The target was an RNA-binding S4 domain-containing protein from Sphingomonadales.

Target sequence: MSSGGSGESQRVDKFLWFSRLTKTRGEAQALAESRRLRIDGRVVSRPSALVRPGSVLAFTRFGKVRIVRVDILPTRRGSATDSQLLYSDLTQD

Starting minibinder sequence: ENEEDDSGGELVTSPGARRAMMRRMLRIMEKYEKNHYIFNRMTRYFVRFRETGNFKFFERLMAL

This is the structural model for those sequences.
């Protein structure tokens, strides 16, 4: 039925959008397709690349580097406050 | 080299100093966005510095 670890992955475009790291899913897709997004050190080119709890995402937007660690995979786009629980922003204090 | 070895090295204990050093690291990383090998190594040193405060990771990033 379930196997260890396999039920804990999500497309990176959904994660970025659900977690409010991008304002739209289209922005998340463009980030991945422009090769400006890394998952655990790998540059991705497809928005369907998978993330899991513990994945480290590194990307540049508007000239600034962001590095975040995925903590919780959401099932929908939540509130701004709830979205801060989904990841740890390693580029901030 | 063994990047995971935190033995030795001076710890940066001032929160203000840590923040300033982290910001400097990030500004340098922005210059290497298209150099995947260098950028990925810088990311690892940045995370290690954030986690430990050990000056050697700042120094290693600056040396790339």
């Amino acid at each position: 039925m379930s196997s260890g670890g396999s039920g804990e992955s999500q497309r990176v475009d959904k994660f970025l959008w659900f977690s409010r790291l991008t304002k739209t899913r289209g922005e998340a897709q463009a980030l991945a397709e422009s090769r400006r997004l890394r998952i655990d050190g790998r540059v991705v080119s497809r928005p369907s690349a998978l993330v899991r709890p513990g994945s480290v995402l590194a990307f540049t937007r508007f000239g600034k580097v962001r590095i975040v660690r995925v903590d919780i995979l959401p099932t929908r786009r939540g509130s701004a406050t709830d979205s801060q629980l989904l990841y740890s922003d390693l580029t901030q204090d | 080299e063994n990047e995971e070895d935190d033995s030795g090295g001076e710890l940066v204990t001032s929160p203000g100093a840590r923040r300033a050093m982290m910001r400097r690291m990030l500004r340098i990383m922005e210059k290497y966005e298209k150099n995947h090998y260098i950028f990925n190594r810088m990311t690892r040193y940045f995370v290690r510095f954030r986690e430990t405060g050990n000056f050697k990771f700042f120094e290693r990033l600056m040396a790339l």

Each effect described here rests on how a structure prediction model rated the interface, so structures and outcomes alike were computed, not measured.

The first design changed Val47 to Ile and Arg50 to Lys, both in the binder's second helix, and the modelled interface improved. Val47 had rested against the target's Leu90, and the longer Ile also reached target Ile67. Lys50 stayed against Leu90 and kept the arginine's hydrogen bond to the target backbone at Gln92, though not the one at Leu90. Fuller hydrophobic packing may have contributed, but this design did not separate the two mutations. Both were carried into the template, the best design so far, on which the next was built.

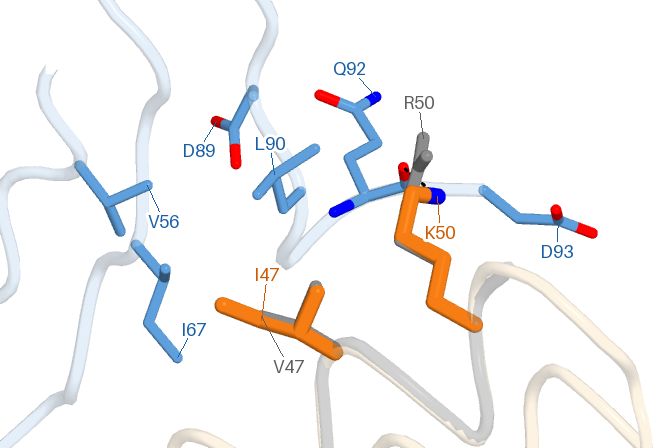
Val47 to Ile and Arg50 to Lys, with old side chains in gray, new ones in orange and target residues, including Ile67, Leu90 and Gln92, in blue. The close-ups each come from a single predicted structure, whose polar contacts are dashed; some don't hold up in repeat predictions, and the text doesn't count them.

Mutating His36 to Asp, early in the second helix, was predicted to stabilize the complex. In the template, the histidine had only grazed the target's Arg38 and Val43, whereas the aspartate formed a salt bridge with Arg38. Elsewhere, binder Glu33 gained contact with target Arg36, and binder Lys50 lost its hydrogen bond to target Gln92. Pairing a compact negative side chain with the positive arginine probably outweighed that loss, and Asp36 joined the template.

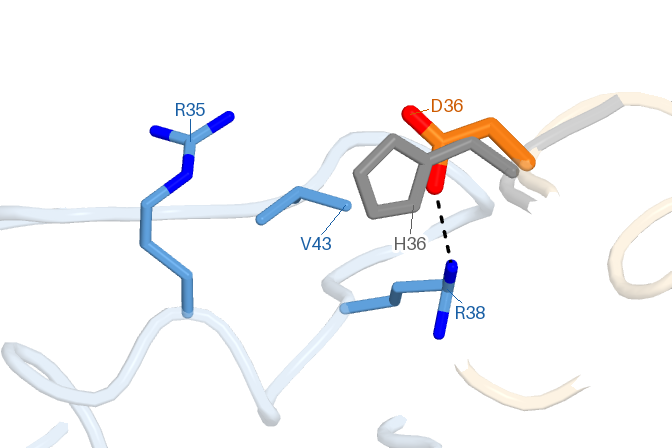
His36 to Asp, beside target Arg35, Arg38 and Val43.

A design combining Glu30 to Phe with Asp36 to Leu was far less likely to bind, by the model. Glu30, in the first helix, had lain against the target's Lys64 and Val65, and Asp36 had supplied the salt bridge to target Arg38. The model could not place this variant reliably, so its new contacts were unknown. Removing acidic side chains next to basic target residues was a plausible cause, and neither mutation was kept.

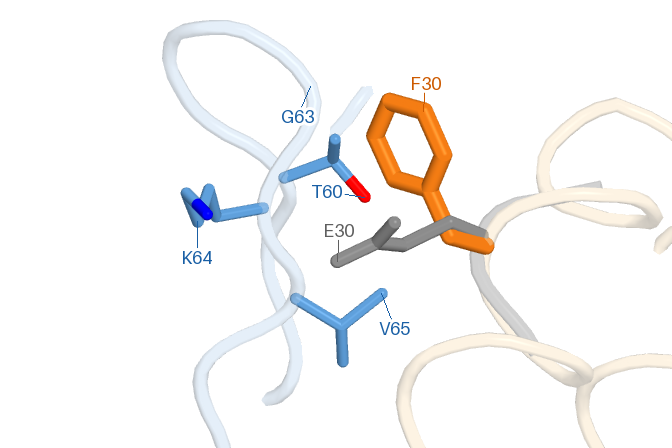
Glu30 to Phe, overlaid on the template's pose, near target Thr60, Gly63, Lys64 and Val65.

With Phe46 to Trp, in the second helix, the modelled interface deteriorated sharply. Like the phenylalanine, the tryptophan sat against target Ile67, Leu90 and Thr91, and it added a hydrogen bond to the Leu90 backbone. Binder Met29 also reached target Ile67, and binder Ile47 reached target Val56. These gains did not explain the result, although the bulky double ring may have fitted the site poorly. The template retained Phe46.

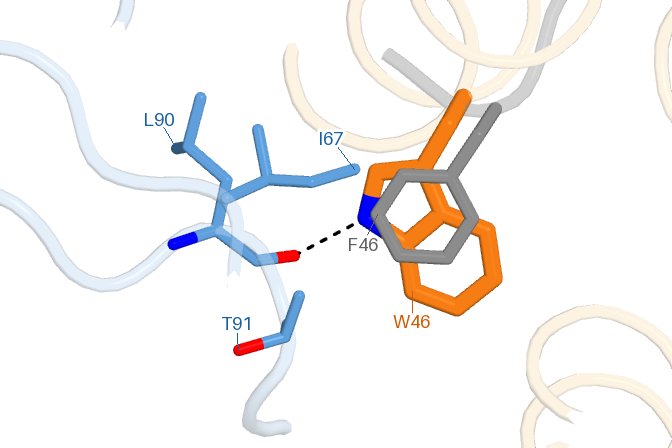
Phe46 to Trp, with target Ile67, Leu90 and Thr91.

Together, Met29 to Leu and Asp36 to Val were expected to hurt badly. Met29, in the first helix, had packed against target Val65, while the leucine only brushed Val65 and Ile67. Val36 traded the salt bridge with target Arg38 for a nonpolar contact with target Val43. Binder Leu26 also lost target Val65, and binder Glu33 lost target Arg36. Either looser packing or the missing charge pair could have been responsible, and the template stayed as it was.

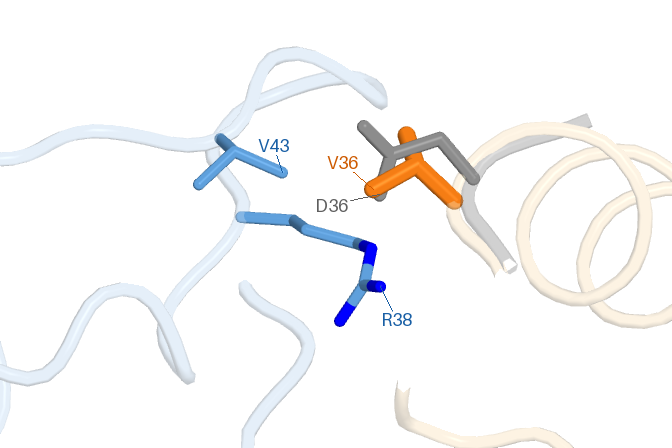
Asp36 to Val, near target Arg38 and Val43.

Changing Arg19 to Lys and Phe39 to Ala was predicted to destabilize the complex severely. Arg19, in the first helix, had made only marginal contact with target Asp93, but Phe39, in the second, had lain across target Arg38 and Val65. No dependable bound arrangement emerged for the variant. Stripping away the aromatic ring seemed a likelier cause than exchanging two basic residues, though the pairing left this unproven. Both mutations were discarded.

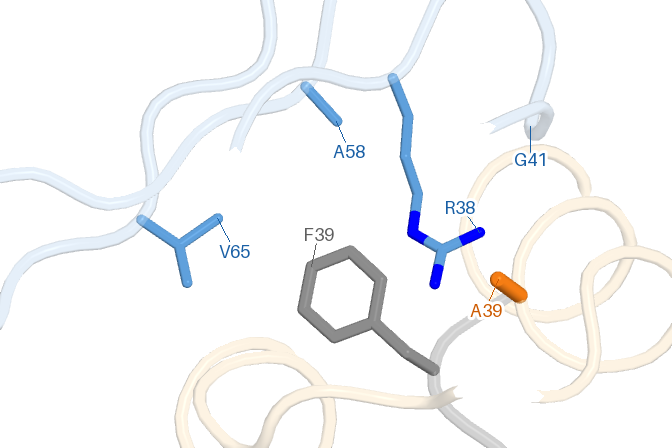
Phe39 to Ala, with target Arg38, Gly41, Ala58 and Val65.

On its own, Asp36 to Leu made the design much less likely to bind, by the model. The leucine touched target Val43 but could not replace the salt bridge to target Arg38, and binder Glu33 again lost contact with target Arg36. This single mutation suggested that hydrophobic contact was a poor substitute for charge pairing here, and that position 36 could have accounted for much of the damage in the double mutants that altered it. Asp36 remained in the template.

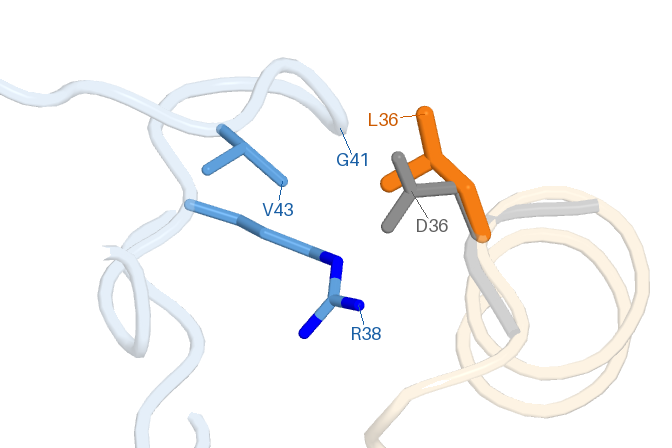
Asp36 to Leu, beside target Arg38, Gly41 and Val43.

The next design changed Phe46 to His, and the modelled interface improved. The histidine still leaned on target Ile67, but where the phenylalanine had simply packed against target Leu90 and Thr91, it formed hydrogen bonds to the backbone of both. In the binder's first helix, Arg18 gained a salt bridge with target Asp93, and Met22 settled against target Gln92 and Asp93. A small ring able to donate and accept hydrogen bonds apparently suited the backbone of the target's C-terminal tail. His46 was carried forward in the template.

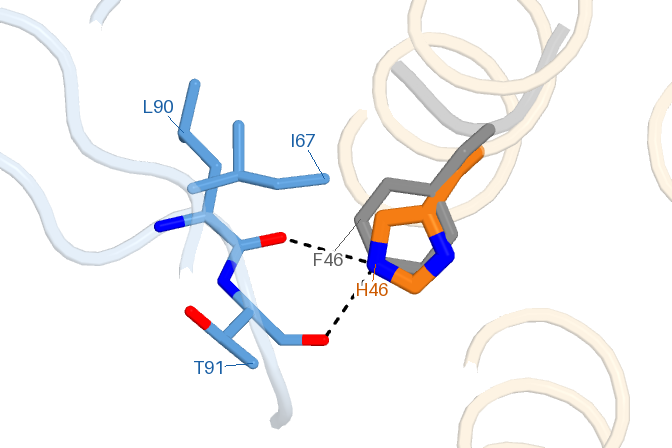
Phe46 to His, next to target Ile67, Leu90 and Thr91.

Pairing Lys34 to Trp with Phe39 to Gln was expected to hurt greatly. Lys34, in the loop between the first and second helices, had no consistent contact with the target, whereas Phe39 had covered target Arg38 and Val65. The variant's position on the target was too uncertain to interpret. A flexible, polar glutamine may have failed to replace the flat ring, although the bulky loop residue could also have mattered. The template was unchanged.

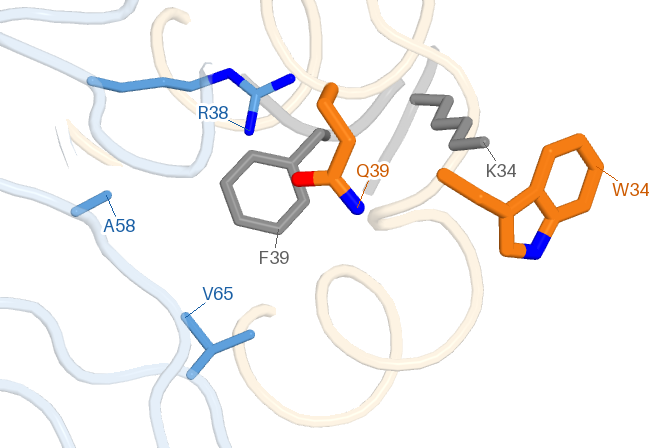
Lys34 to Trp and Phe39 to Gln, with target Arg38, Ala58 and Val65.

Mutating His46 to Tyr was predicted to destabilize the complex. The tyrosine packed against target Ile67, Leu90 and Thr91 and kept the backbone hydrogen bond to Leu90, but not the one to Thr91. Binder Arg18 lost its salt bridge to target Asp93, while binder Met22 and Ile47 lost contact with target Gln92 and Ile67, respectively. As with tryptophan, a larger ring may have disturbed the fit against the tail despite offering a hydrogen bond. His46 was retained.

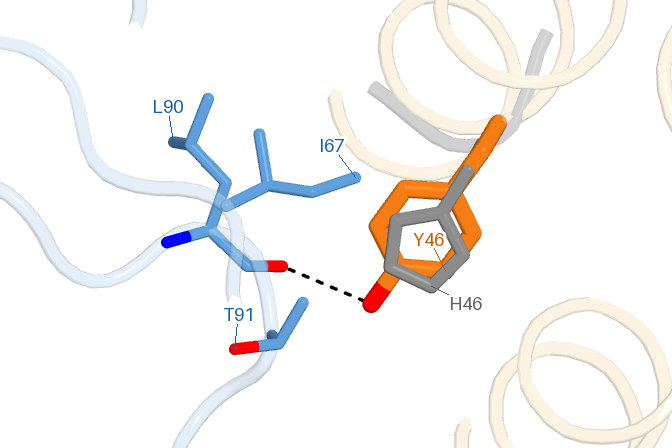
His46 to Tyr, beside target Ile67, Leu90 and Thr91.

With Met22 to Leu, in the first helix, the modelled interface was essentially unchanged. The leucine rested against the target's Gln92 and Asp93 just as the methionine had. This contact seemed to accept either a flexible or a branched nonpolar side chain of similar size, and the template kept Met22.

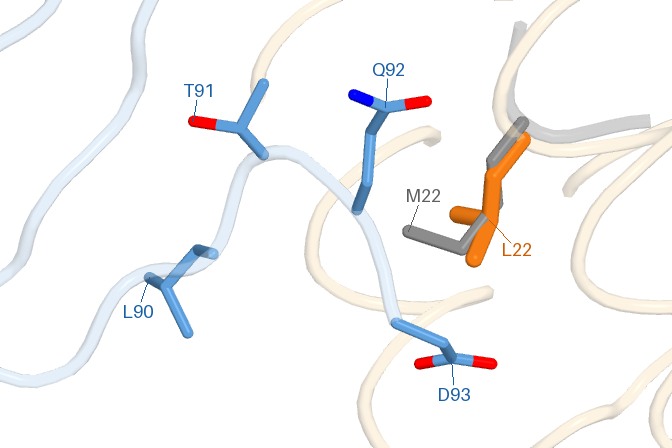
Met22 to Leu, near target Leu90, Thr91, Gln92 and Asp93.

A design carrying Arg23 to Asn and Asp36 to Trp was far less likely to bind, by the model. Arg23, in the first helix, had scarcely reached target Gln92, while Asp36 had paired with target Arg38. The prediction gave no trustworthy placement from which to read new contacts. The result matched every other loss of Asp36, though a contribution from Asn23 could not be excluded, and neither mutation was adopted.

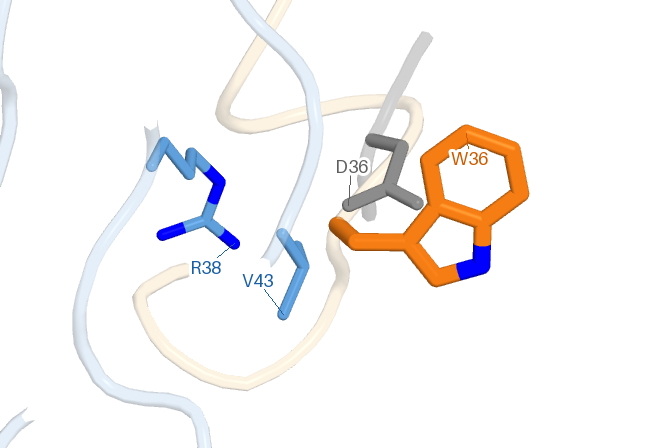
Asp36 to Trp, with target Arg38 and Val43.

Changing Asp6 to Glu was expected neither to help nor to hurt. This position lay in the loop at the binder's N-terminus, and neither side chain made lasting contact with the target. A slightly longer residue of the same charge presumably had little to influence there, and Asp6 stayed in the template.

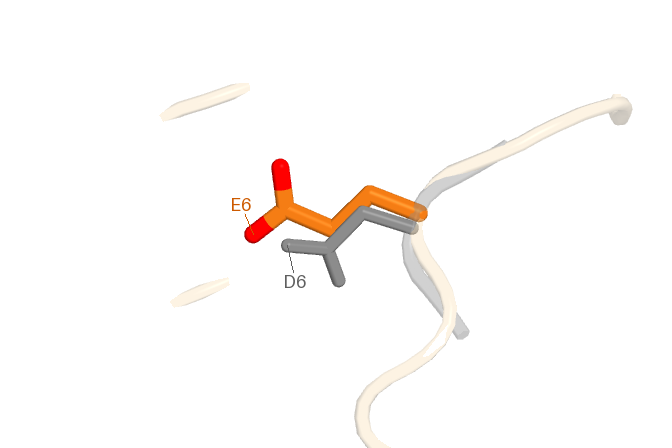
Asp6 to Glu, with no target residue near enough to be drawn.

When Lys50 to Arg restored the starting residue, the modelled interface deteriorated. In this template, the lysine lay against target Leu90, once more hydrogen-bonded to the backbone of target Gln92, and formed a salt bridge with target Asp93. The arginine kept the Leu90 and Gln92 contacts but bonded to the target backbone at Asp89 in place of the salt bridge, while binder Met29 gained contact with target Val65. Lysine's compact charged tip may have fitted the end of the tail better than arginine's broad one. Lys50 was kept.

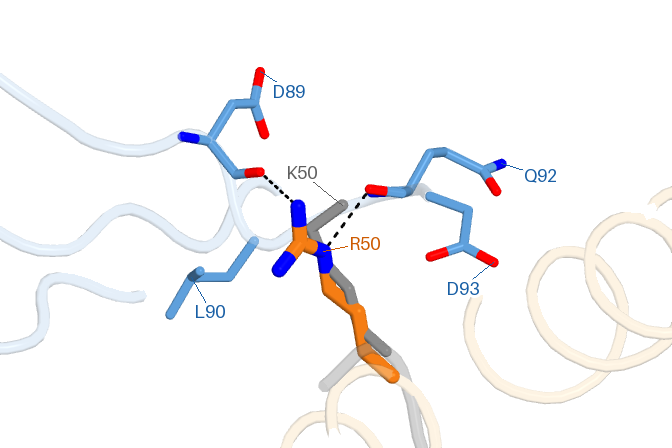
Lys50 to Arg, with target Asp89, Leu90, Gln92 and Asp93.

The single mutation Phe39 to Glu was predicted to destabilize the complex strongly. The ring that had spanned target Arg38 and Val65 was gone, and the model no longer settled on a credible binding geometry. Although an acid suited Arg38 from binder position 36, position 39 appeared to need a broad nonpolar surface. That reading also fitted the alanine and glutamine variants, and the template retained Phe39.

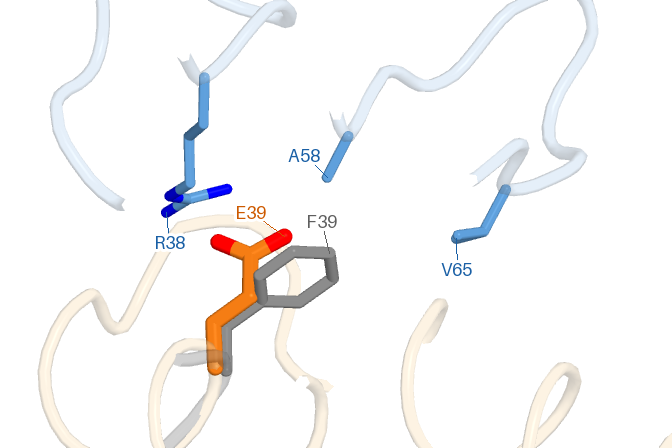
Phe39 to Glu, overlaid on the template's pose, near target Arg38, Ala58 and Val65.

In combination, Asn40 to His and Ile47 to Phe, both in the second helix, were expected to hurt severely. Asn40 had sat against target Gly41 and hydrogen-bonded to its backbone, and Ile47 had bridged target Ile67 and Leu90. The variant could not be positioned with confidence. Both mutations put larger rings at existing contacts, so crowding was possible at either, and neither was carried forward.

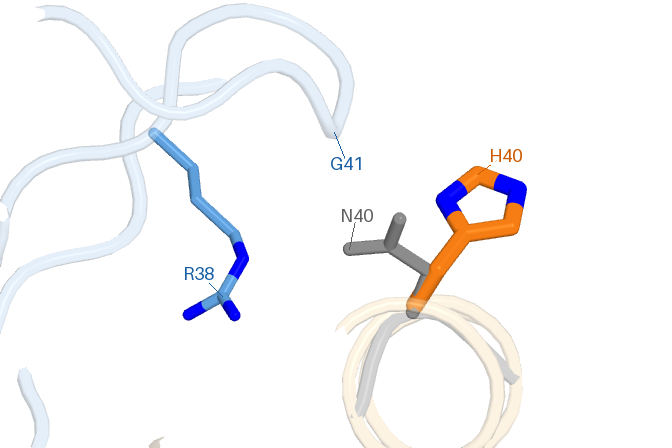
Asn40 to His, overlaid on the template's pose, beside target Arg38 and Gly41.

Changing Lys34 to Ser left the design less likely to bind, by the model. Neither loop residue engaged the target steadily, and the only contact changes were gains, with binder Phe39 reaching target Ala58 and binder Ile47 reaching target Val56. The contacts therefore offered no explanation for the decline. Lys34 remained in the template.

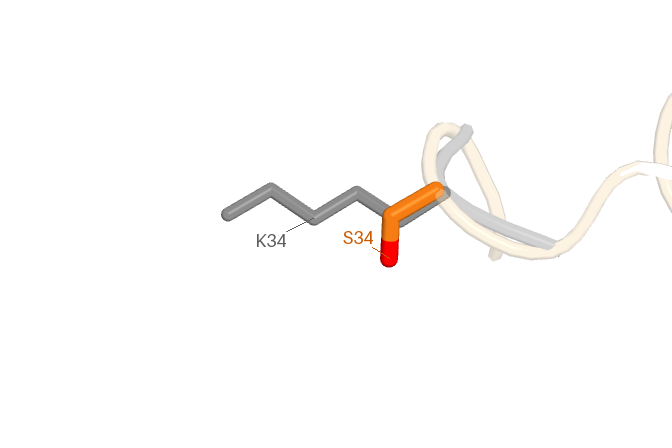
Lys34 to Ser, with no target residue close enough to be shown.

The best design overall combined His36 to Asp, Phe46 to His, Val47 to Ile and Arg50 to Lys. By the model, it was far more likely to bind than the starting design, and its interface was predicted with confidence.

Its sequence was: ENEEDDSGGELVTSPGARRAMMRRMLRIMEKYEKNDYIFNRMTRYHIRFKETGNFKFFERLMAL

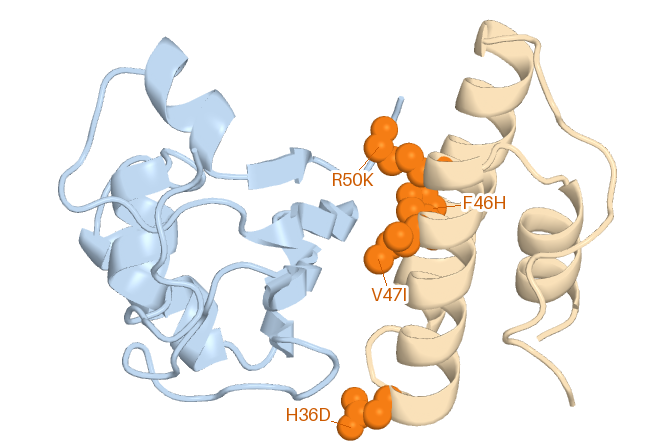
The whole final complex, with the target in pale blue, the binder in pale orange and the side chains that differ from the start as orange spheres.

The predictions favored a binder whose second helix linked the target's strand residues Arg38, Val65 and Ile67 to its tail, from Leu90 to Asp93. Near target Arg38, they favored a short acid at binder position 36 and a nonpolar aromatic ring at 39, with Asn40 bonded to the backbone of target Gly41. Toward the tail, they favored a small hydrogen-bonding ring at binder position 46 and lysine over arginine at 50. Binder Ile47 joined target Ile67 and Leu90, although its benefit was never isolated.

Support in the best model came from binder Leu26 and Glu30 around target Val65, and from binder Met22 on the tail, where leucine served about equally well. Binder Arg18, Glu33 and Glu51 formed salt bridges with target Asp93, Arg36 and Arg69, respectively, though none was tested by mutation. The predictions disfavored hydrophobic residues at binder position 36, loss of the ring at 39, tryptophan or tyrosine at 46 and, for unclear reasons, serine at 34. Extra contacts alone did not reliably improve the modelled interface, which responded best to side chains that matched the charge, space and backbone groups of their site.